User: What chemical problem does this site on a bacterial DUF3343 domain-containing protein pose for an antibody Fv?

Target: MTQYGVVLFYTTSSVMQAEKLLKTEGCSIKLVPTPRQFSSDCGIALRFDWDCREKIKLVLDDAKIEFDAVYFLDKQ

Starting Fv: VH: QVQLQQPGTELVKPGASVKLSCKASGYTSSYQKTHWVKQRPGQGLEWIGHILDYSGRTNYNEKFKRMATLTVDKSSSTAYMQLSSLTSEDSAVYYCARNDYNFFNGLAYWGQGTSVTVSS VL: EIQMTQTTSSLSASLGDRVTISCRASQDIGDDLNWYQQKPDGTVKLLIYYSEPGNSGVPSRFSGSGSGTDYSLTISNLEQEDIATYFCQQYLGRQNTFGGGTKLEIK

Predicted structure:
Amino acid sequence: MTQYGVVLFYTTSSVMQAEKLLKTEGCSIKLVPTPRQFSSDCGIALRFDWDCREKIKLVLDDAKIEFDAVYFLDKQ
Amino acid sequence: QVQLQQPGTELVKPGASVKLSCKASGYTSSYQKTHWVKQRPGQGLEWIGHILDYSGRTNYNEKFKRMATLTVDKSSSTAYMQLSSLTSEDSAVYYCARNDYNFFNGLAYWGQGTSVTVSS
Amino acid sequence: EIQMTQTTSSLSASLGDRVTISCRASQDIGDDLNWYQQKPDGTVKLLIYYSEPGNSGVPSRFSGSGSGTDYSLTISNLEQEDIATYFCQQYLGRQNTFGGGTKLEIK
Repeated sequence: MTQYGVVLFYTTSSVMQAEKLLKTEGCSIKLVPTPRQFSSDCGIALRFDWDCREKIKLVLDDAKIEFDAVYFLDKQ
Repeated sequence: QVQLQQPGTELVKPGASVKLSCKASGYTSSYQKTHWVKQRPGQGLEWIGHILDYSGRTNYNEKFKRMATLTVDKSSSTAYMQLSSLTSEDSAVYYCARNDYNFFNGLAYWGQGTSVTVSS
Repeated sequence: EIQMTQTTSSLSASLGDRVTISCRASQDIGDDLNWYQQKPDGTVKLLIYYSEPGNSGVPSRFSGSGSGTDYSLTISNLEQEDIATYFCQQYLGRQNTFGGGTKLEIK
């Protein structure tokens, strides 16, 4: 049973750049419309398998890709 | 681990400005946020805003937008909050706080707070 | 914006008691909520990051519960060191808002 997180970004350019980098890192990711419960400057967000959250942070930080927030989606 | 250093007290006259500092030691990241929180004596915590340490991008509580200005000096790992046009109602403890790099959403590290006293 | 309400501002209990501190959000916050402890000397500690699985570092006698708009912090087997003010805080919106706090005293 896969648990998901989502990364919110400030710009579409950042989302596309992040997707490109993270595909090569072996993380299962998907571009999704930004879930409606979140306030975001960008209508596209990046959903990822929660277990990849450390890789997500390291890759985005190393590439200087600014992100707004990260949320866990599969709440109890 | 992260430690946040704040000066202990500031005495300020009404109508003046003050610039509070928050120096981070230990881990720093280009995507860390520094948050600022106000607490008047005997009152609760009020979120003022945050700043991203790398880009300087800010987000403010609307209540404080006209009096608070957040900046960051990346080279010294120091965040600043300038409060302007102070009145006695601005006398409070002002904390800085940061998330843990490993957790996105909790303010895991807190400074000891700066006590600002505005008096005539 | 999202407002957080802690209707009980202070609460007295005995050592060993089980106490529950309530927090209500003005809208569904999807479990995007944390709890903080502020000791009498002003020291603030993140107590529970409610919704991130794999989190640790809090004593087992503290637990968070709730969903939607209604959330609780339960302290079992109350100890002297638990004298503090407890704040909830939502992080769903871009505005990080705190509840008004609940001061816990040991009688």

Advisor: It mixes aromatic side chains with both charges, so a binder must cover greasy surface without stranding polar groups. All structures and binding effects here are computed from models, not measured. Numbering runs sequentially along each chain; H: and L: mark the binder's heavy and light chains, and target residues have no prefix. The template is the best design so far.

User: What do H:L52→V, H:F104→I and L:P53→E do to engagement?

Advisor: Predicted engagement is far weaker. In the template, H:L52 touches E66, the CDR-H3 ring H:F104 meets K57, F67 and V70, and L:P53 rests against W50 and F72. The mutant has no reliable pose, perhaps because nonpolar contact is lost.

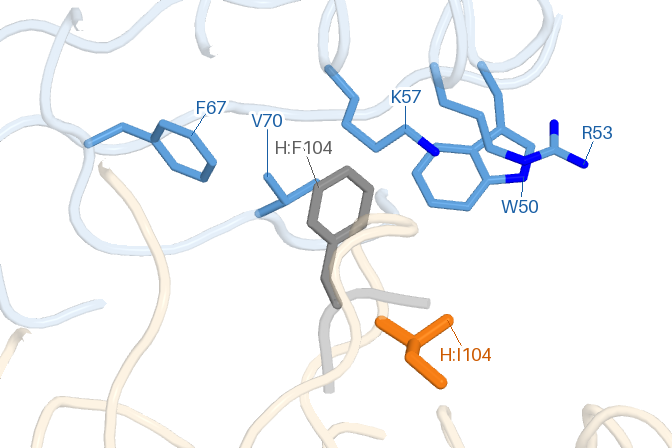
H:F104→I near K57, F67 and V70, with the old side chain gray, the new orange and the target blue. These views use one predicted model apiece and draw its polar contacts as dashes; some don't hold up in repeat predictions, and the text doesn't count them.

User: If the template acquires H:S29→F, H:S30→T and H:F104→G, which way does binding move?

Advisor: Downward, most likely. In CDR-H1, H:F29 only grazes the target and H:T30 loses serine's hydrogen bonds to D61. Glycine gives up the ring's contacts, plausibly leaving F67 and V70 less covered, and the pose shifts.

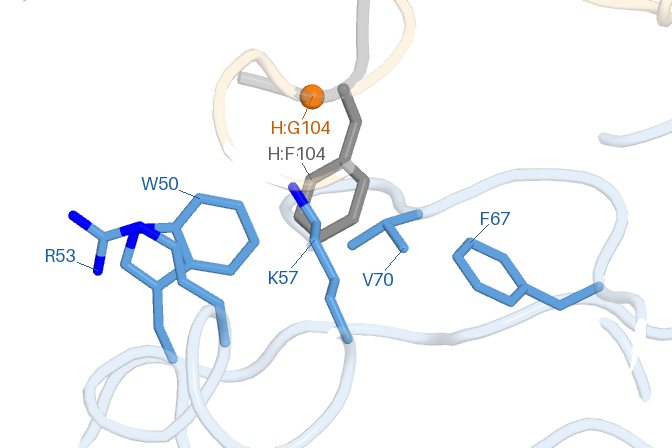
H:F104→G near K57, F67 and V70.

User: How does a mutant with L:D31→E, L:G93→D and L:R94→H fare?

Advisor: Far worse in prediction, with no dependable pose. L:D31 originally touches K75, and CDR-L3's L:R94 forms salt bridges with D41 and D68. Removing that cation while adding an acid next door probably suits those carboxylates poorly.

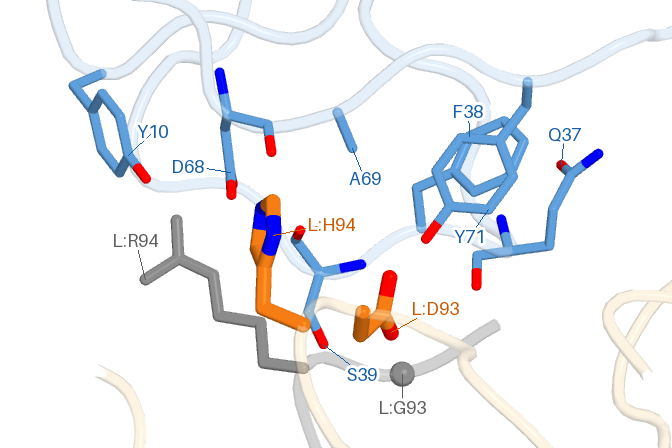
L:R94→H and L:G93→D near D68 and Y71, overlaid on the template's pose.

User: Do H:R57→T, H:Y101→L and H:F103→Y reduce affinity?

Advisor: No, predicted affinity stays about level. CDR-H2 loses H:R57's salt bridge to E66, H:L101 keeps the backbone hydrogen bond to K57, and H:Y103 makes no lasting contact. New contacts with Y10, E66 and D68 in a shifted pose may compensate.

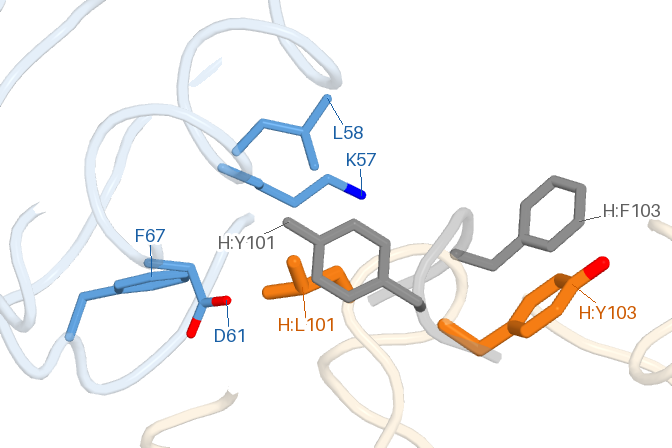
H:Y101→L and H:F103→Y near K57, L58 and D61.

User: Predict the consequence of H:S30→R, L:G30→E and L:D32→L.

Advisor: Probably weaker engagement. H:R30 trades hydrogen bonds to D61 for contact with the like-charged K64. CDR-L1 now touches Q37 and F38 but loses its hydrogen bond and salt bridge to K75, apparently a poor exchange.

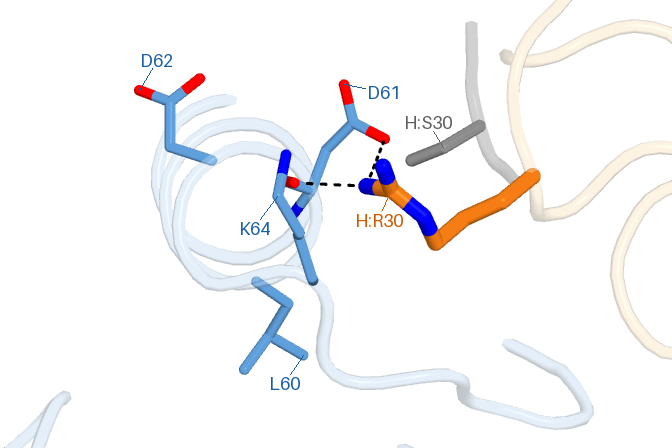
H:S30→R near D61 and K64.

User: Where does binding go with H:Y101→V, H:F104→L and L:P53→S?

Advisor: Sharply downward, the model suggests, and no trustworthy pose emerges. The original CDR-H3 rings reach K57, L58, F67 and V70, while the CDR-L2 proline meets W50 and F72. Smaller replacements may cover these poorly.

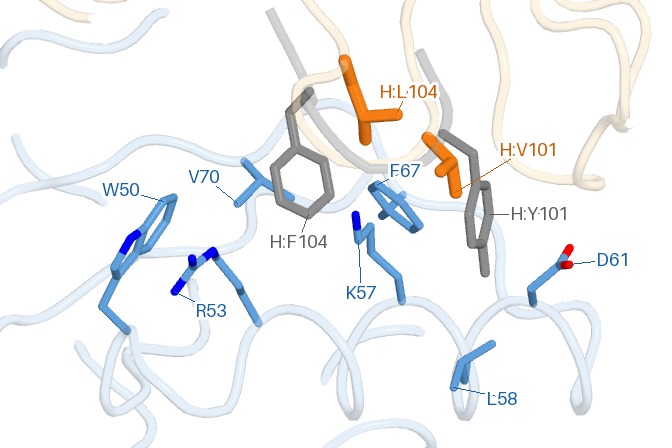
H:F104→L and H:Y101→V near K57, F67 and V70, overlaid on the template's pose.

User: How do H:S30→F, H:Y31→S and L:G30→T compare with the template?

Advisor: They are predicted to fare better, and all enter the template. H:F30 keeps the backbone bond to D61 and spreads over K64, I65 and E66. H:S31 adds a hydrogen bond to F67's backbone, while L:T30 preserves the bond to K75. The closer CDR-H1 fit may explain the gain.

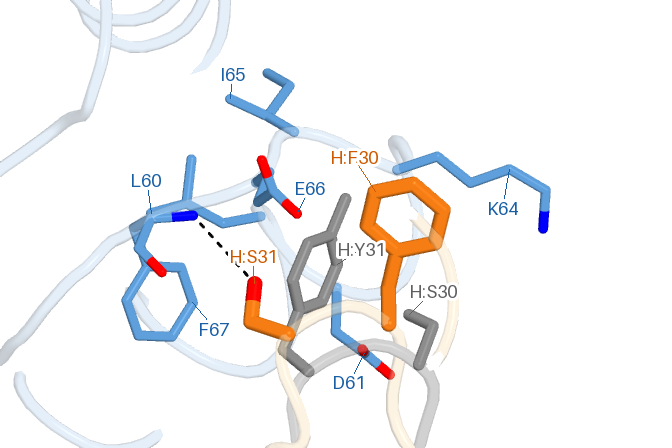
H:S30→F and H:Y31→S near D61, K64, E66 and F67.

User: Do H:Y101→F, L:T30→Y and L:D32→Q lower affinity?

Advisor: No, they raise predicted affinity and are carried forward. H:F101 loses tyrosine's hydrogen bonds but stays against K57. L:Y30 leaves K75 for Q37, and L:Q32 exchanges the K75 salt bridge for a hydrogen bond to F72's backbone. H:F104 gains W50. No single mutation can be credited.

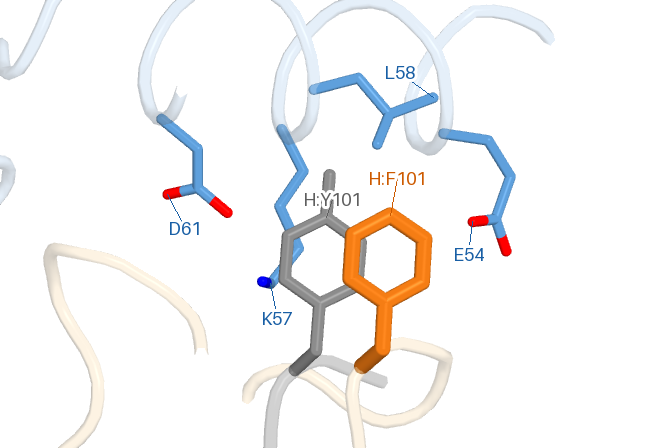
H:Y101→F near E54, K57 and L58.

User: What follows from H:L52→Y, H:F101→V and H:N105→R?

Advisor: Probably weaker engagement. H:Y52 adds hydrogen bonds to Y10 and the F67 and D68 backbone. However, H:V101 hardly reaches K57, and H:R105 loses asparagine's bond to V70's backbone. The CDR-H3 losses seem to outweigh the additions.

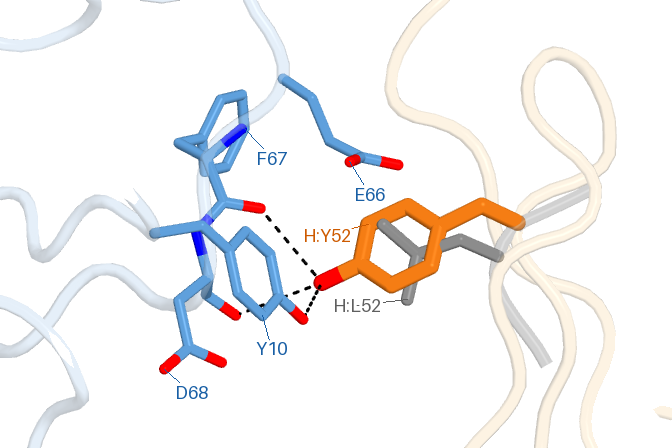
H:L52→Y near Y10, E66, F67 and D68.

User: Suppose the template acquires H:S55→T, H:N102→I and L:Y30→I. Does binding move?

Advisor: It probably stays about flat, so the template stands. H:T55 retains hydrogen bonding to E66, H:I102 turns a faint E54 contact into packing against R53 and E54, and L:I30 adds F38. The pose shifts and H:F30 leaves I65 and E66, perhaps cancelling those gains.

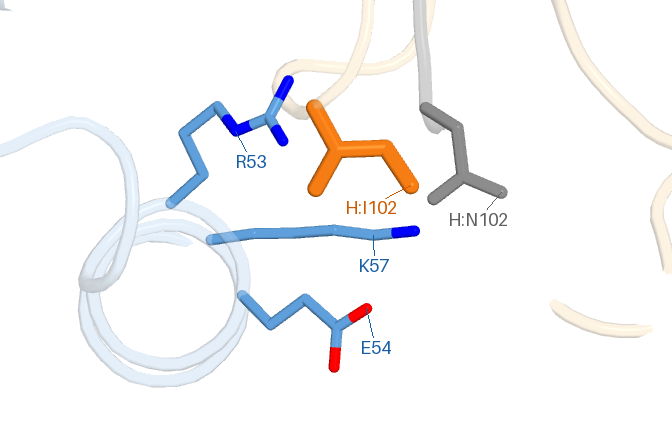
H:N102→I near R53, E54 and K57.

User: How does the mutant with H:F30→T, H:K33→R and L:Y91→G fare?

Advisor: Better, by prediction, and it becomes the template. H:T30 and CDR-L3's L:G91 surrender most of their contacts, around D61 and Y71 respectively. H:R33 loses lysine's D68 salt bridge but bonds to both the F67 and D68 backbone. The pose shifts, settling H:F101 among V7, F48, I56, F67 and V70. Shedding bulk may permit this deeper seating.

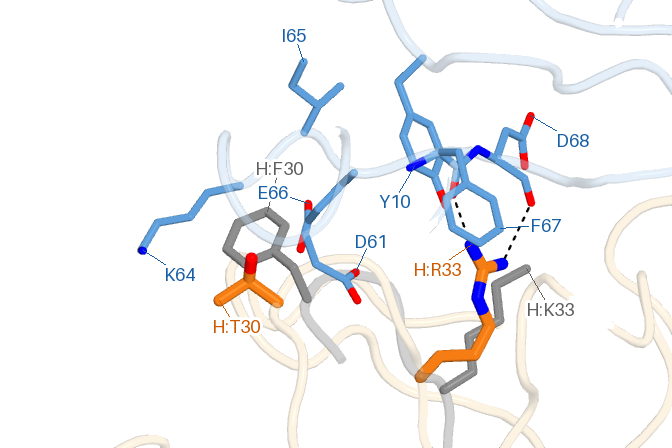
H:F30→T and H:K33→R near D61, F67 and D68.

User: Do H:S55→N, H:F101→E and L:Y50→D cost affinity?

Advisor: Yes, predicted affinity falls steeply, and the pose is different. H:N55 still bonds to E66, but L:D50 loses tyrosine's contacts with F72 and K75. H:E101 abandons the hydrophobic pocket, where burying a carboxylate would presumably be costly.

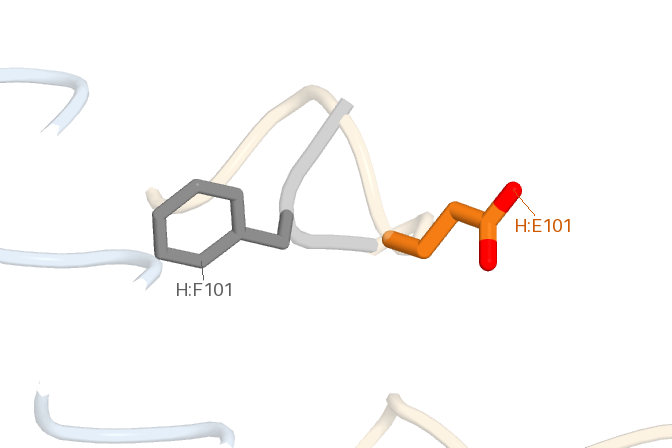
H:F101→E, with the old binder overlaid on the new pose and no target residue close enough to draw.

User: What do you expect from H:R33→S, H:F101→S and L:Y30→R?

Advisor: Probably much weaker engagement. H:S33 loses the backbone bonds to F67 and D68, H:S101 vacates the pocket, and L:R30 only brushes Q37 and K75. Serine looks too short for either heavy-chain role.

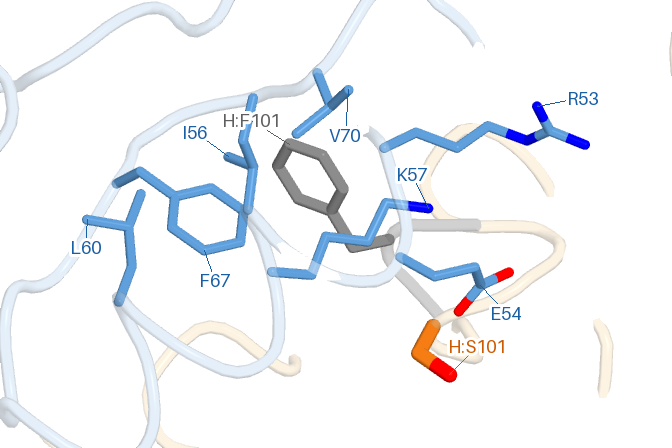
H:F101→S near I56, K57, F67 and V70.

User: Which way does binding move with H:R33→F, H:Y54→R and H:D100→E?

Advisor: Downward, most likely. H:F33 cannot donate arginine's hydrogen bonds, H:R54 keeps K64 but loses E66, and H:E100 loses aspartate's salt bridge to K57 despite having the same charge. H:F101 also slips from V7 and F48, suggesting these polar contacts help position it.

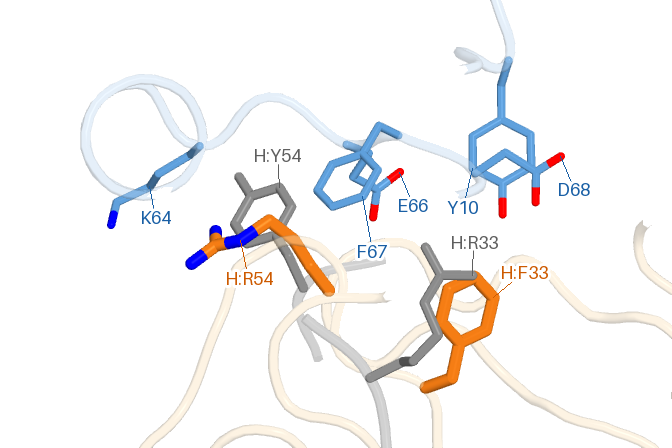
H:R33→F and H:Y54→R near K64, E66, F67 and D68.

User: How do H:D53→R, L:Q32→L and L:L92→Y fare?

Advisor: Worse, in the model. Position H:53 remains peripheral. L:L32 keeps Y71 but loses F38 and F72, including a backbone hydrogen bond that leucine's side chain cannot make. L:Y92 trades Y71 for Q37. H:F104 loses G5 and F48, so the disturbance seems to spread.

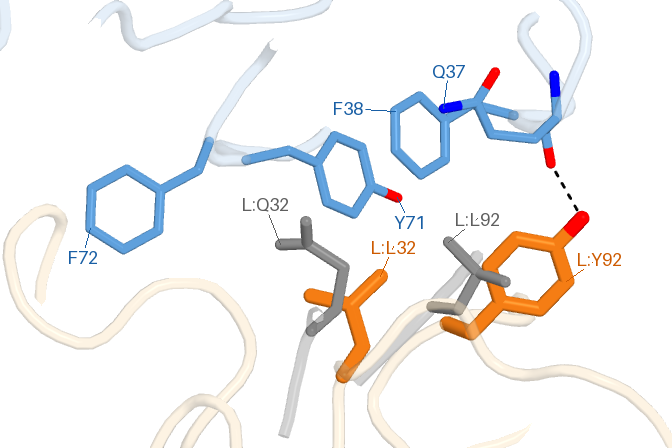
L:L92→Y and L:Q32→L near Q37, F38, Y71 and F72.

User: Do H:F101→Y, L:Y30→F and L:Y50→G reduce affinity?

Advisor: Yes, predicted affinity drops greatly. L:F30 still touches Q37, but L:G50 loses F72 and K75. H:Y101 retains only K57 as the pose shifts. Tyrosine is accommodated here in the starting pose, but its hydroxyl may suit the deeper pocket poorly.

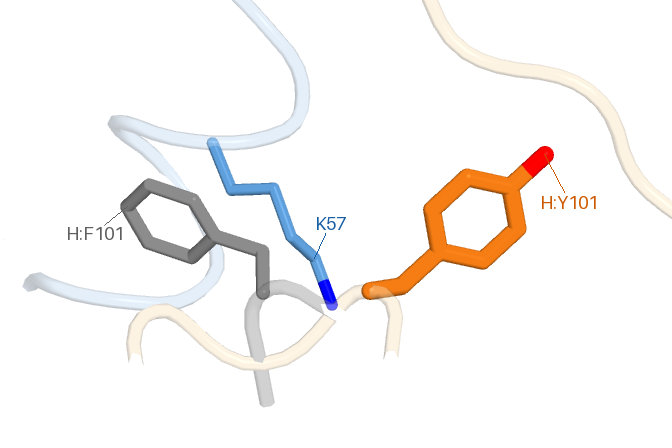
H:F101→Y near K57, with the old binder overlaid on the new pose.

User: Predict the effect of H:S29→R, H:R57→H and L:Y49→F.

Advisor: Probably far weaker engagement. H:R29, where serine merely touches D61, gains salt bridges to D61 and D62. But H:H57 loses Y10, and framework residue L:F49 lacks the hydroxyl that bonds to R53. H:F101 loses V7 and F48, which exposed salt bridges may not repay.

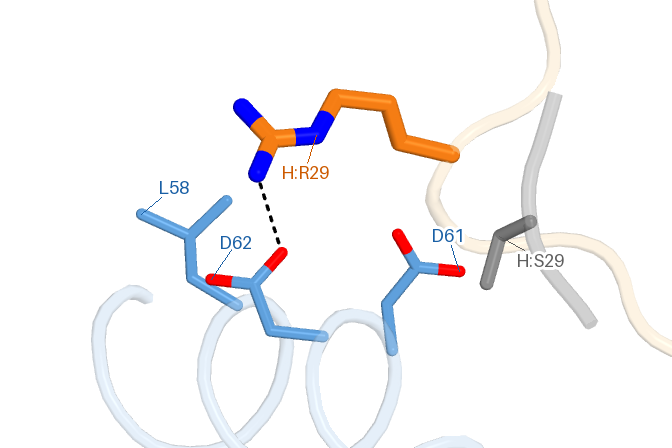
H:S29→R near L58, D61 and D62.

User: Which design comes out best?

Advisor: The template carrying H:S30→T, H:Y31→S, H:K33→R, H:Y101→F, L:G30→Y, L:D32→Q and L:Y91→G. Its predicted binding is far better than the start's, with a confidently modelled interface.

Final Fv: VH: QVQLQQPGTELVKPGASVKLSCKASGYTSTSQRTHWVKQRPGQGLEWIGHILDYSGRTNYNEKFKRMATLTVDKSSSTAYMQLSSLTSEDSAVYYCARNDFNFFNGLAYWGQGTSVTVSS VL: EIQMTQTTSSLSASLGDRVTISCRASQDIYDQLNWYQQKPDGTVKLLIYYSEPGNSGVPSRFSGSGSGTDYSLTISNLEQEDIATYFCQQGLGRQNTFGGGTKLEIK

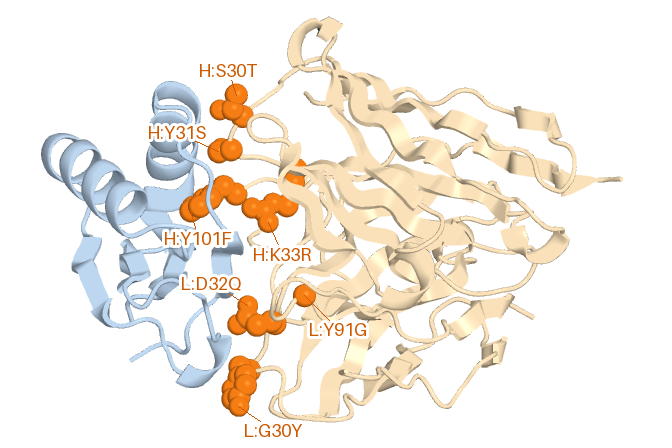
The final complex, with the target pale blue, the binder pale orange and side chains differing from the start as orange spheres.

User: What does this target want from a binder?

Advisor: The predictions favor two CDR-H3 phenylalanines: H:F101 among V7, F48, I56 and F67, and H:F104 against W50, V70, Y71 and F72. Around them, they favor hydrogen-bond donors for the target's backbone, H:R33 at F67 and D68 and L:Q32 at F72. Opposite charges pair H:D100 with K57 and L:R94 with D41 and D68. Tyrosines suit H:54 beside E66, L:49 beside R53 and L:50 beside F72 and K75, while L:L92 covers F38 and Y71.

They disfavor small or charged residues at H:101, losing the ring at H:104, and adding peripheral contacts at the core's expense. Because every mutant combines mutations, each single-position preference remains an inference.